Substitutions in a nanobody designed against ENPP4

Target, human ENPP4: LPPKLLLVSFDGFRADYLKNYEFPHLQNFIKEGVLVEHVKNVFITKTFPNHYSIVTGLYEESHGIVANSMYDAVTKKHFSDSNDKDPFWWNEAVPIWVTNQLQENRSSAAAMWPGTDVPIHDTISSYFMNYNSSVSFEERLNNITMWLNNSNPPVTFATLYWEEPDASGHKYGPEDKENMSRVLKKIDDLIGDLVQRLKMLGLWENLNVIITSDHGMTQCSQDRLINLDSCIDHSYYTLIDLSPVAAILPKINRTEVYNKLKNCSPHMNVYLKEDIPNRFYYQHNDRIQPIILVADEGWTIVLNESSQKLGDHGYDNSLPSMHPFLAAHGPAFHKGYKHSTINIVDIYPMMCHILGLKPHPNNGTFGHTKCLLVDQWCI

Starting nanobody, numbered sequentially along the chain: EVQLVESGGGVVQPGRSLRLSCAASGFTFDDYAMHWVRQAPGKGLEWIGNIYESGSTFYNPSLKSLVTISRDDSTNTLYLQMNSLRAEDTAIYYCARGYTVYFRSGEYKTKFDYWGKGTLVTVSS

This is the structural model for those sequences.
């Protein structure tokens, strides 16, 4: 009987929300399983890159999804949330659901996880939903549980994605205790519904479940804006992505564009591509533009306009505010174990181990997560 | 029934101040962001700013030194304070209820689902 794994992401779930808000259902899940208090994610700390890093074990430069907005100068292709289905963007890596369903007598299912509605290496998830943010969590859960319970060949790997608390974090900011408390209570109720549904269908005892996220959230302010239009004329560059990591494609000499930007604000670092700090692992891909601008935490790069966001993410991945958490429960995991930190790329080799899959070459370290697993010697 | 009723418009001399009000009814005012928008003669709509249910305000950068938006949730009233009025501030001023959709990309769009009929402000000697 092959092991089964459900991977769940609540977008923008900052790690310290667990300490600062009440989660009776999630805490019950953790009490009977494992918790990783901080997951160090990859730079840039954005949704599409980090979701793909979880399922490939690769840094962004290696898997090719380097931002939520990308441009390829050779093919003239653009990537965005509304234009994300071209396999060209995703084919620089092999995500775990592809590897899984190519095994004999296995299939994969997906409810809205980024990339799962795209054929990657000519392979699309065996069961999937086309992305549509209007589809309720209940409907996503209904589809996933139906596929886990009734598919032939059996679904052994499933993913489920939900847009909160990211959307509300952008709207209110993480410091708005009243509104964030209401939002996070709703998410805890959804986790309760998930666990209850799995128990009612007889899936709970033999299914491994990981609940994690892609990044956190930091507070923004109208007092912390960097007006790019005050530093450089639009005609000198093409803007591929804006904030908090701007991706700049020069239309004139690159050095001239760099010189116009380097003193624009003390709250922004300006990097030529070759000067991007090595610790970011964010340099060796043609989709990374020749100049990037990295705002300090809580600062917003704008084009002579205000921002409607009171919270944002995408900043330096060393910032605790950018880190999500990971919780897990199931036959592969210890009960009541707490671990301080892993790297987000470590999740992939752990998942491959749980599923009995040979991982593709990746940046994760299995040893970082082996203490979570019952079949491993931790000490 | 959602209703938004602006008041406080009229003729005012250049350099003076004016406060506009918008009385809201038919919905839970505390739960919504509220906006001010104006339209000068022969011009398109110009967004002035908003105030979220939390009290946080955002302004059109070209107007931010001239205007202040506030709300009183106990009376369901939205306010626009305008200072140092100029002839080019002559416009119909609308209050609007909006909602903002935030996408997983980090992009957002604001839509206005209810509008008042507007109040005319004329800045003239």
């Amino acid at each position: 009987l092959p092991p089964k794994l459900l991977l769940v992401s609540f977008d923008g779930f900052r790690a310290d929300y667990l300490k600062n808000y009440e989660f009776p259902h999630l805490q019950n899940f953790i009490k009977e399983g494992v918790l990783v208090e901080h997951v160090k994610n990859v730079f840039i700390t954005k949704t599409f890159p980090n979701h793909y890093s979880i399922v490939t074990g690769l840094y962004e430069e290696s898997h090719g999804i380097v931002a939520n907005s990308m441009y390829d100068a050779v093919t003239k292709k653009h990537f965005s949330d509304s234009n994300d289905k071209d396999p060209f963007w995703w084919n620089e890596a092999v995500p775990i659901w592809v590897t899984n369903q190519l095994q004999e007598n296995r299939s994969s299912a997906a409810a809205m996880w980024p990339g799962t509605d795209v054929p990657i290496h000519d392979t699309i998830s065996s069961y999937f939903m086309n992305y549509n943010s209007s589809v309720s969590f209940e409907e996503r859960l209904n589809n996933i549980t139906m596929w886990l319970n009734n598919s032939n060949p059996p679904v052994t790997f499933a993913t489920l994605y939900w847009e909160e608390p990211d959307a509300s974090g952008h709207k209110y900011g993480p410091e708005d205790k009243e509104n964030m408390s209401r939002v996070l209570k709703k998410i805890d109720d959804l986790i309760g519904d998930l666990v209850q549904r799995l128990k009612m269908l007889g899936l709970w005892e033999n299914l491994n479940v990981i609940i994690t996220s892609d990044h956190g959230m930091t507070q923004c302010s109208q007092d912390r804006l960097i007006n790019l239009d005050s530093c450089i004329d639009h005609s000198y560059y093409t803007l591929i992505d804006l904030s908090p990591v701007a991706a700049i494609l020069p239309k004139i000499n690159r050095t001239e564009v760099y010189n116009k930007l380097k003193n624009c604000s003390p709250h922004m670092n300006v990097y030529l591509k070759e000067d991007i700090p090595n610790r970011f692992y964010y340099q060796h891909n043609d989709r990374i533009q020749p100049i990037i601008l990295v705002a300090d935490e809580g600062w917003t790069i704008v084009l002579n306009e205000s921002s409607q966001k009171l919270g944002d993410h995408g900043y330096d991945n060393s910032l605790p505010s950018m880190h999500p958490f990971l919780a897990a429960h199931g036959p592969a995991f210890h009960k009541g174990y707490k671990h301080s930190t892993i790297n987000i790329v470590d999740i992939y080799p752990m998942m491959c181990h749980i599923l009995g899959l040979k991982p593709h070459p990746n940046n994760g370290t299995f040893g970082h997560t082996k203490c979570l697993l019952v079949d491993q010697w931790c000490i | 029934e959602v209703q938004l009723v602006e008041s406080g418009g009229g003729v005012v001399q250049p350099g003076r101040s004016l406060r506009l009000s918008c009385a809201a009814s038919g919905f839970t005012f505390d739960d919504y962001a509220m906006h001010w928008v104006r339209q000068a003669p022969g011009k398109g709509l110009e967004w002035i700013g908003n105030i979220y249910e939390s009290g946080s305000t955002f302004y059109n950068p070209s107007l931010k030194s001239l205007v202040t938006i506030s709300r009183d949730d106990s009376t369901n009233t939205l306010y626009l304070q305008m200072n140092s009025l100029r002839a080019e501030d002559t416009a119909i001023y609308y209050c609007a209820r909006g909602y903002t959709v935030y996408f997983r990309s980090g992009e957002y769009k604001t839509k206005f689902d209810y509008w008042g009929k507007g109040t005319l402000v004329t800045v003239s000697s």

All structures and binding outcomes here are computed predictions, with no experiment behind them.

1. Q: What happens with Y to W at position 108 and K to Q at position 109? In CDR3, Y108 rests against target Q308 and K309 and hydrogen-bonds to the Q308 backbone; binder K109 has no regular partner. A: The variant is predicted to bind worse, so the starting design remains the current lead. The model cannot place it reliably, leaving no contacts to show which substitution is responsible.

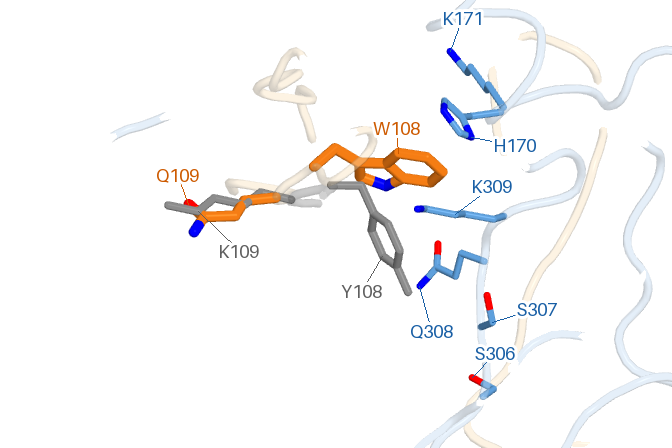
Y to W at position 108 and K to Q at position 109, with old side chains gray, new ones orange and target residues, including Q308 and K309, blue. The close-ups each come from a single predicted structure, whose polar contacts are dashed; a bond that most other predictions lack is treated as absent in the text.

2. Q: What about Y to E at position 99, Y to W at position 102 and K to Q at position 109? Of these CDR3 residues, only Y102 engages the target, lying against A167, H170, K171 and K309 and hydrogen-bonding to the Q308 backbone. A: The prediction is about level, and the lead stays. W102 keeps the same packing partners without the hydrogen bond. New contacts elsewhere, including binder S54 against target Y172, may offset that loss.

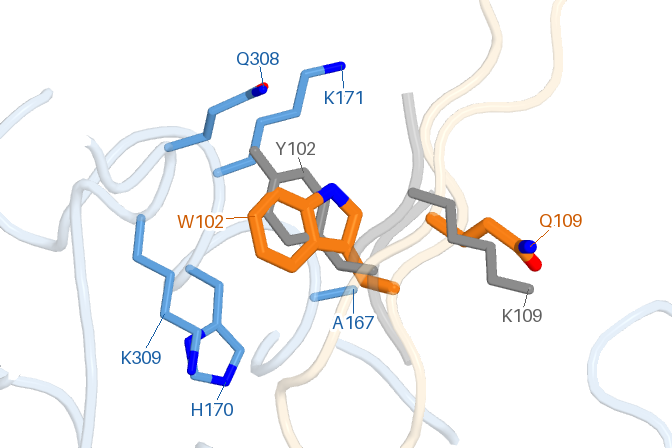
Y to W at position 102 and K to Q at position 109, with target A167, H170, K171 and K309.

3. Q: How does T to H at position 57 fare alongside Y to E at position 99 and Y to W at position 102? T57, in CDR2, grazes target Q222; binder Y99 has no stable contact, and Y102 lies against the target's A167 to K171 stretch. A: This variant comes out ahead in the prediction and becomes the current lead. W102 preserves the packing, while H57 and E99 hold no contact. Binder S105 gains a backbone hydrogen bond to target D81, and binder E53 loses its bond to target Y172. These contacts do not clearly explain the gain.

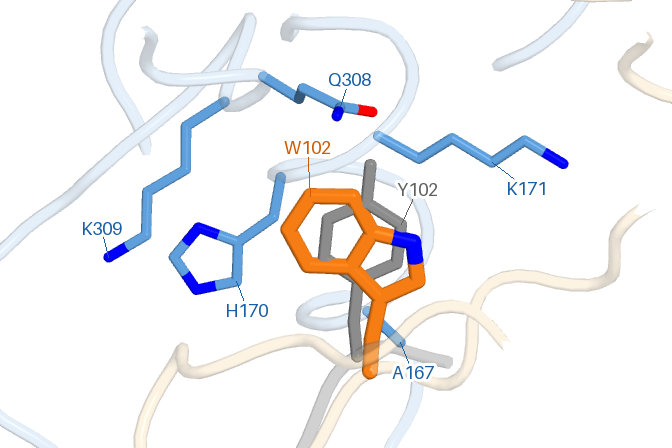
Y to W at position 102, with target A167, H170, K171 and K309.

4. Q: What follows from H to K at position 57, F to K at position 103 and K to Q at position 109? Only F103, in CDR3, reaches the target, brushing D81. A: Predicted binding is essentially unchanged, and the lead is kept. K103 only skims target D81 and D166, so its positive charge apparently finds no salt bridge with either acid.

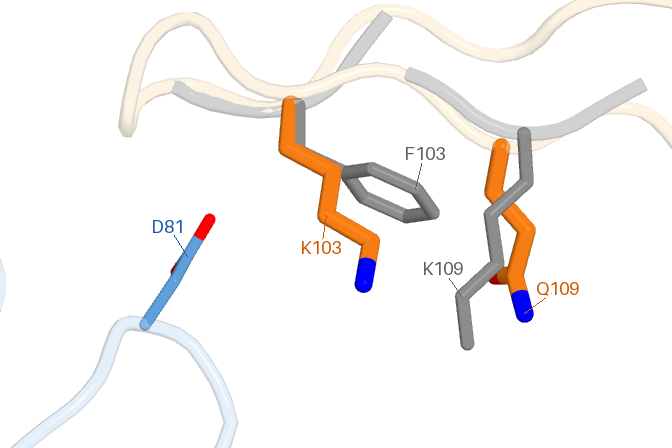
F to K at position 103 and K to Q at position 109, with target D81.

5. Q: What do G to I at position 106 and Y to L at position 108 do? The G106 backbone hydrogen-bonds to target K309, and binder Y108 holds target Q308 and K309. A: The variant is far less likely to bind, by the model, and is dropped. No dependable pose emerges. Isoleucine may crowd a turn that needs glycine, and leucine lacks tyrosine's ring and hydroxyl, but the two effects cannot be separated.

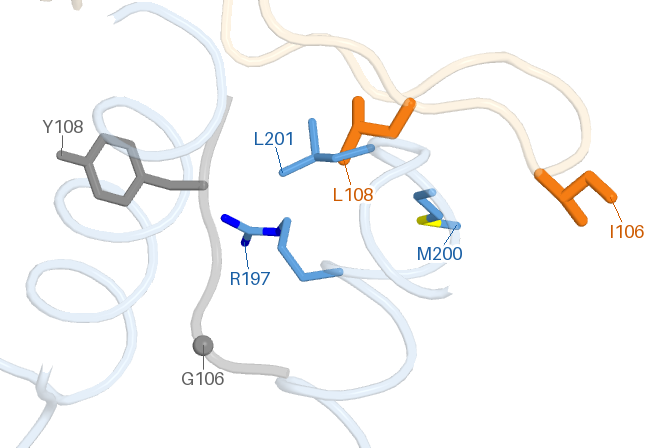
G to I at position 106 and Y to L at position 108, with the old binder overlaid on the new pose and target R197, M200 and L201 drawn.

6. Q: And H to R at position 57, F to L at position 103 and K to Q at position 109? F103 lightly touches target D81; the other two have no lasting contact. A: This is a better predicted binder, and all three substitutions carry forward. L103 grazes target D81 and D166, while binder R57 and Q109 have no steady partners. Binder R104 gains packing against target Y161, so a subtle loop adjustment may contribute.

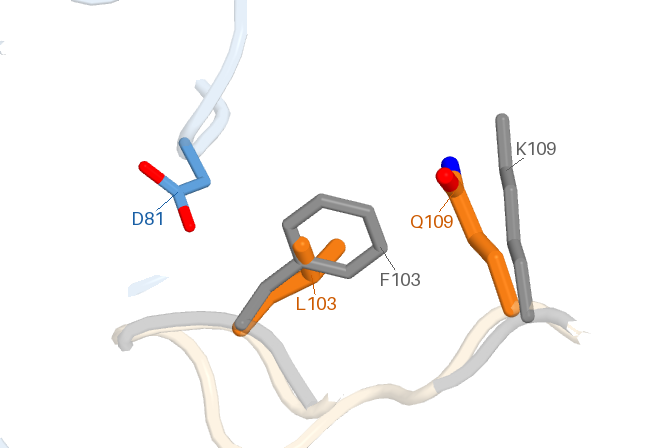
F to L at position 103 and K to Q at position 109, with target D81.

7. Q: What comes of L to N at position 103 and R to I at position 104? L103 skims target D81 and D166. R104, in CDR3, forms salt bridges with target D81 and D84, backbone hydrogen bonds with T47 and D81, and packing with F48, Y131 and Y161. A: The variant falls behind in the prediction and is set aside. I104 keeps the aromatic neighbours but loses the polar bonds, and binder S105 loses its backbone bonds to target N68 and D81. A new hydrogen bond from N103 to target D81 probably cannot replace that network.

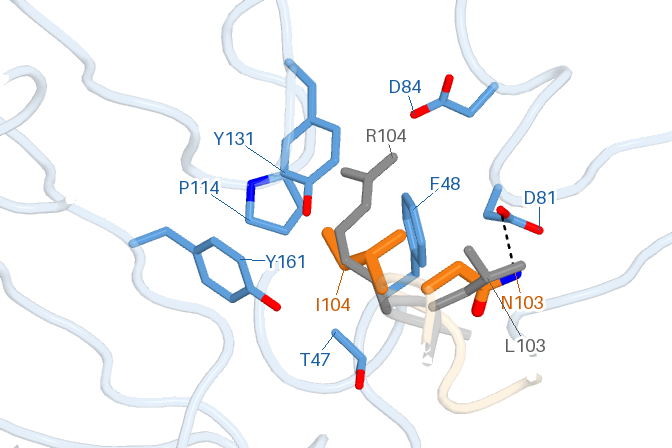
L to N at position 103 and R to I at position 104, with target F48, D81, D84, Y131 and Y161.

8. Q: What does R to H at position 57 do alone? R57 has no persistent target contact. A: It is predicted to bind slightly worse, so arginine stays. H57 gains a backbone hydrogen bond to target Q222, so the contacts do not explain the result.

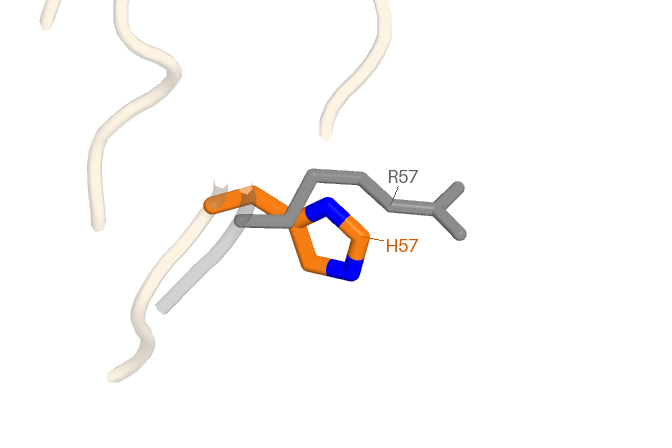
R to H at position 57, with no target residue near enough to draw.

9. Q: How about R to K at position 57 and T to H at position 100? Neither old residue steadily touches the target. A: The result is a far poorer predicted binder, and the lead stands. H100 brushes target Q308, while binder Y108 loses its bond to the Q308 backbone and its packing against target K309. Gains at binder W47 and E53 do not compensate. Since K57 is tolerated in variant 4, the likelier cause is histidine disturbing Y108.

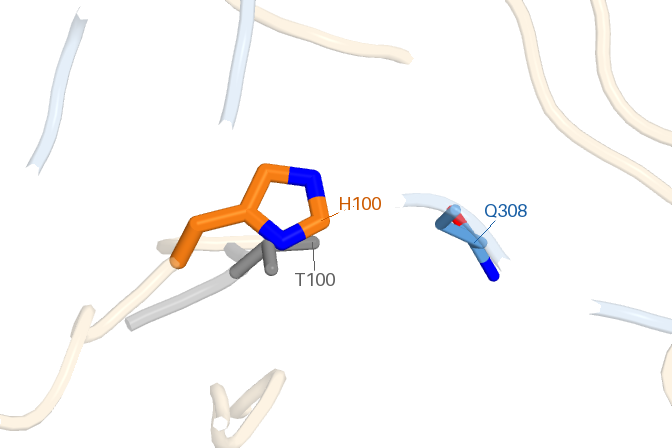
T to H at position 100, with target Q308.

10. Q: What is the effect of A to T at position 33 and S to T at position 54? A33, in CDR1, has no regular contact; S54, in CDR2, grazes target Y172 and N179. A: By the model, the variant is slightly more likely to bind, and it becomes the current lead. T33 just reaches target K171, T54 settles against target Y172, and binder E53 regains its Y172 hydrogen bond. Binder Y52 shifts its bond from the side chain of target Q308 to the backbone. A snugger fit against the target helix may account for the small gain.

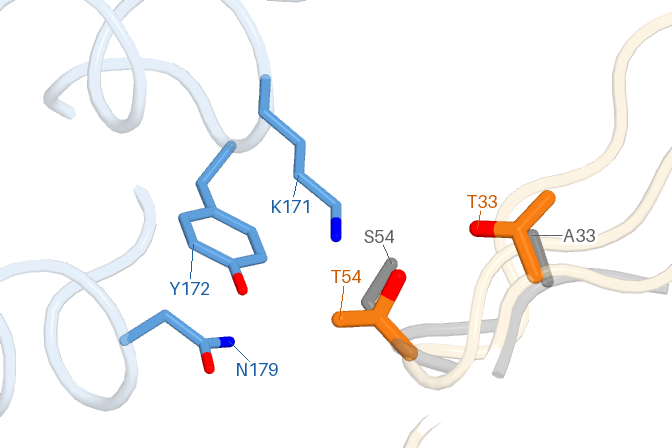
A to T at position 33 and S to T at position 54, with target K171, Y172 and N179.

11. Q: What happens with E to N at position 53, R to N at position 104 and Y to S at position 108? E53 bonds to target K171 and Y172, R104 pairs with target D81 and D84, and Y108 lies against target Q308 and K309. A: Predicted binding is far worse, and the variant is discarded. The model finds no trustworthy placement. Removing salt bridges and an aromatic contact together plausibly undoes the interface, though no single substitution can be blamed.

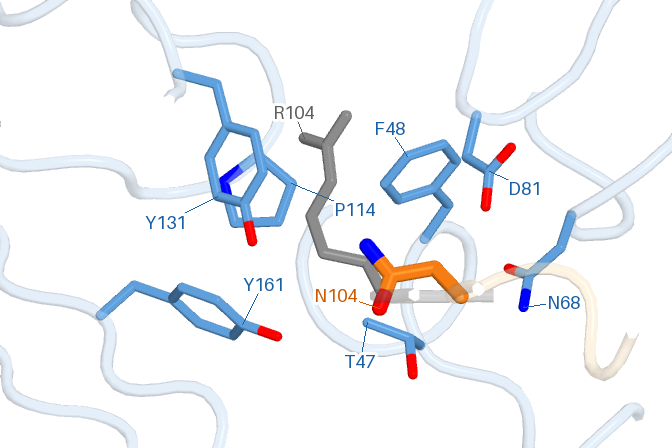
R to N at position 104, with target F48, D81, Y131 and Y161.

12. Q: What about two charge reversals, E to R at position 107 and K to E at position 111? In CDR3, E107 forms a salt bridge with target K309, while K111 has no steady partner. A: The prediction hardly moves, and the lead is retained. R107 grazes target D81, and E111 stays unengaged. Binder R104 trades backbone bonds with target T47 and D81 for one with N68. Added packing by binder P61 and L103 may balance the lost salt bridge.

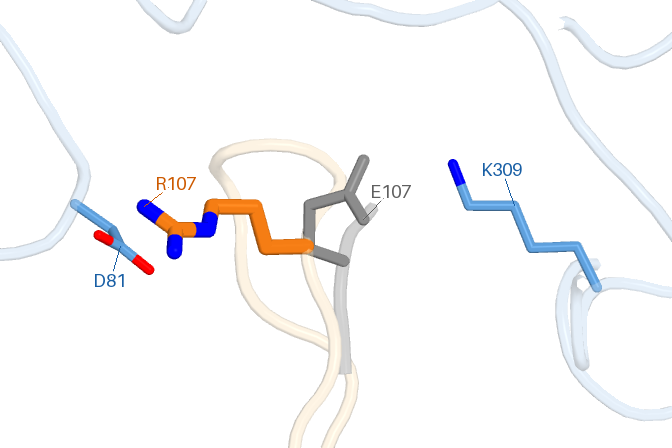
E to R at position 107, with target D81 and K309.

13. Q: How does T to I at position 110 fare? T110, in CDR3, makes no consistent target contact. A: It is about as likely to bind, by the model, and is not adopted. I110 and binder W102 now rest against target Q308, and binder Y52 against target L310, while binder P61 loses target S306. The extra packing seems to add little.

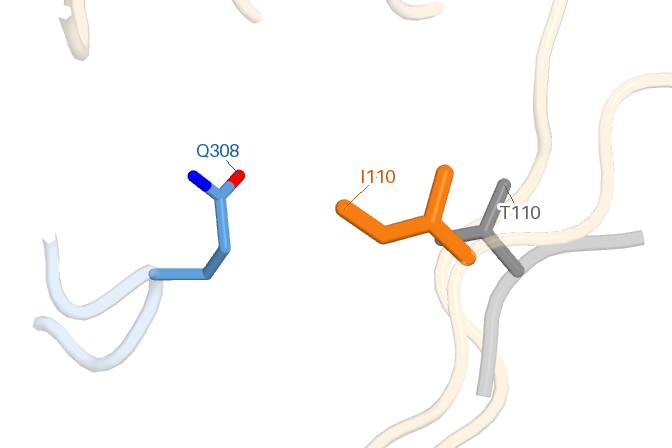
T to I at position 110, with target Q308.

14. Q: What do S to T at position 105, T to I at position 110 and K to E at position 111 bring? Only S105 engages the target, through packing and backbone bonds with N68 and D81. A: The variant roughly ties in the prediction, leaving the lead in place. T105 adds packing against target F48 but loses the D81 bond, and I110 skims target Q308. Binder R104 loses some contacts with target D81 and Y161, so gains and losses may cancel.

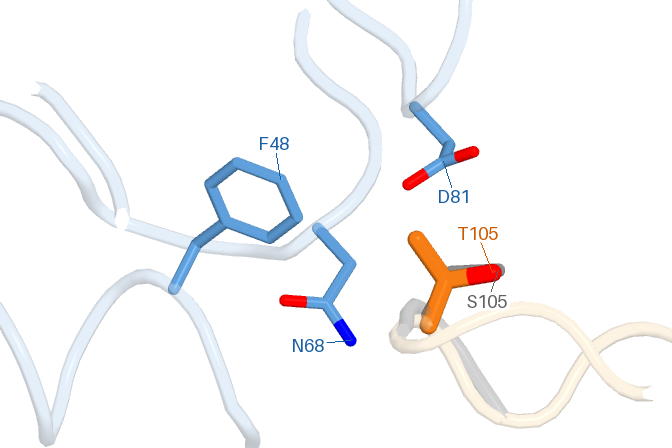
S to T at position 105, with target F48, N68 and D81.

The best design overall is variant 10, predicted to bind far better than the start, with moderate confidence in its modelled interface. It carries T33, T54, R57, E99, W102, L103 and Q109.

Final sequence: EVQLVESGGGVVQPGRSLRLSCAASGFTFDDYTMHWVRQAPGKGLEWIGNIYETGSRFYNPSLKSLVTISRDDSTNTLYLQMNSLRAEDTAIYYCARGETVWLRSGEYQTKFDYWGKGTLVTVSS

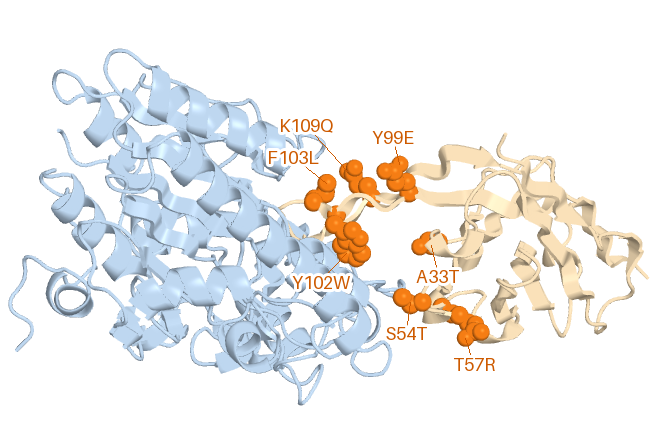
The final complex, with the target pale blue, the binder pale orange and side chains that differ from the start as orange spheres.

The predictions favor a binder that holds three parts of ENPP4. For target D81, D84 and the nearby aromatic rings, they favor arginine at binder position 104, which offers both charge and a long packing surface, supported by backbone bonds from S105. For the target loop around Q308 and K309, they favor keeping binder G106 and Y108, alongside the untested N50, Y52 and F58. For the target helix around K171 and Y172, they favor an aromatic residue at binder position 102, an acid at 53 and, slightly, threonines at 33 and 54 together.

Arginine has a slight predicted edge over histidine at binder position 57, while 107, 110 and 111 tolerate the changes tried. The substitutions to avoid, all judged only in combinations, are those that remove R104, replace Y108, or add bulk at binder positions 100 or 106. Extra contacts alone do not reliably improve predicted binding.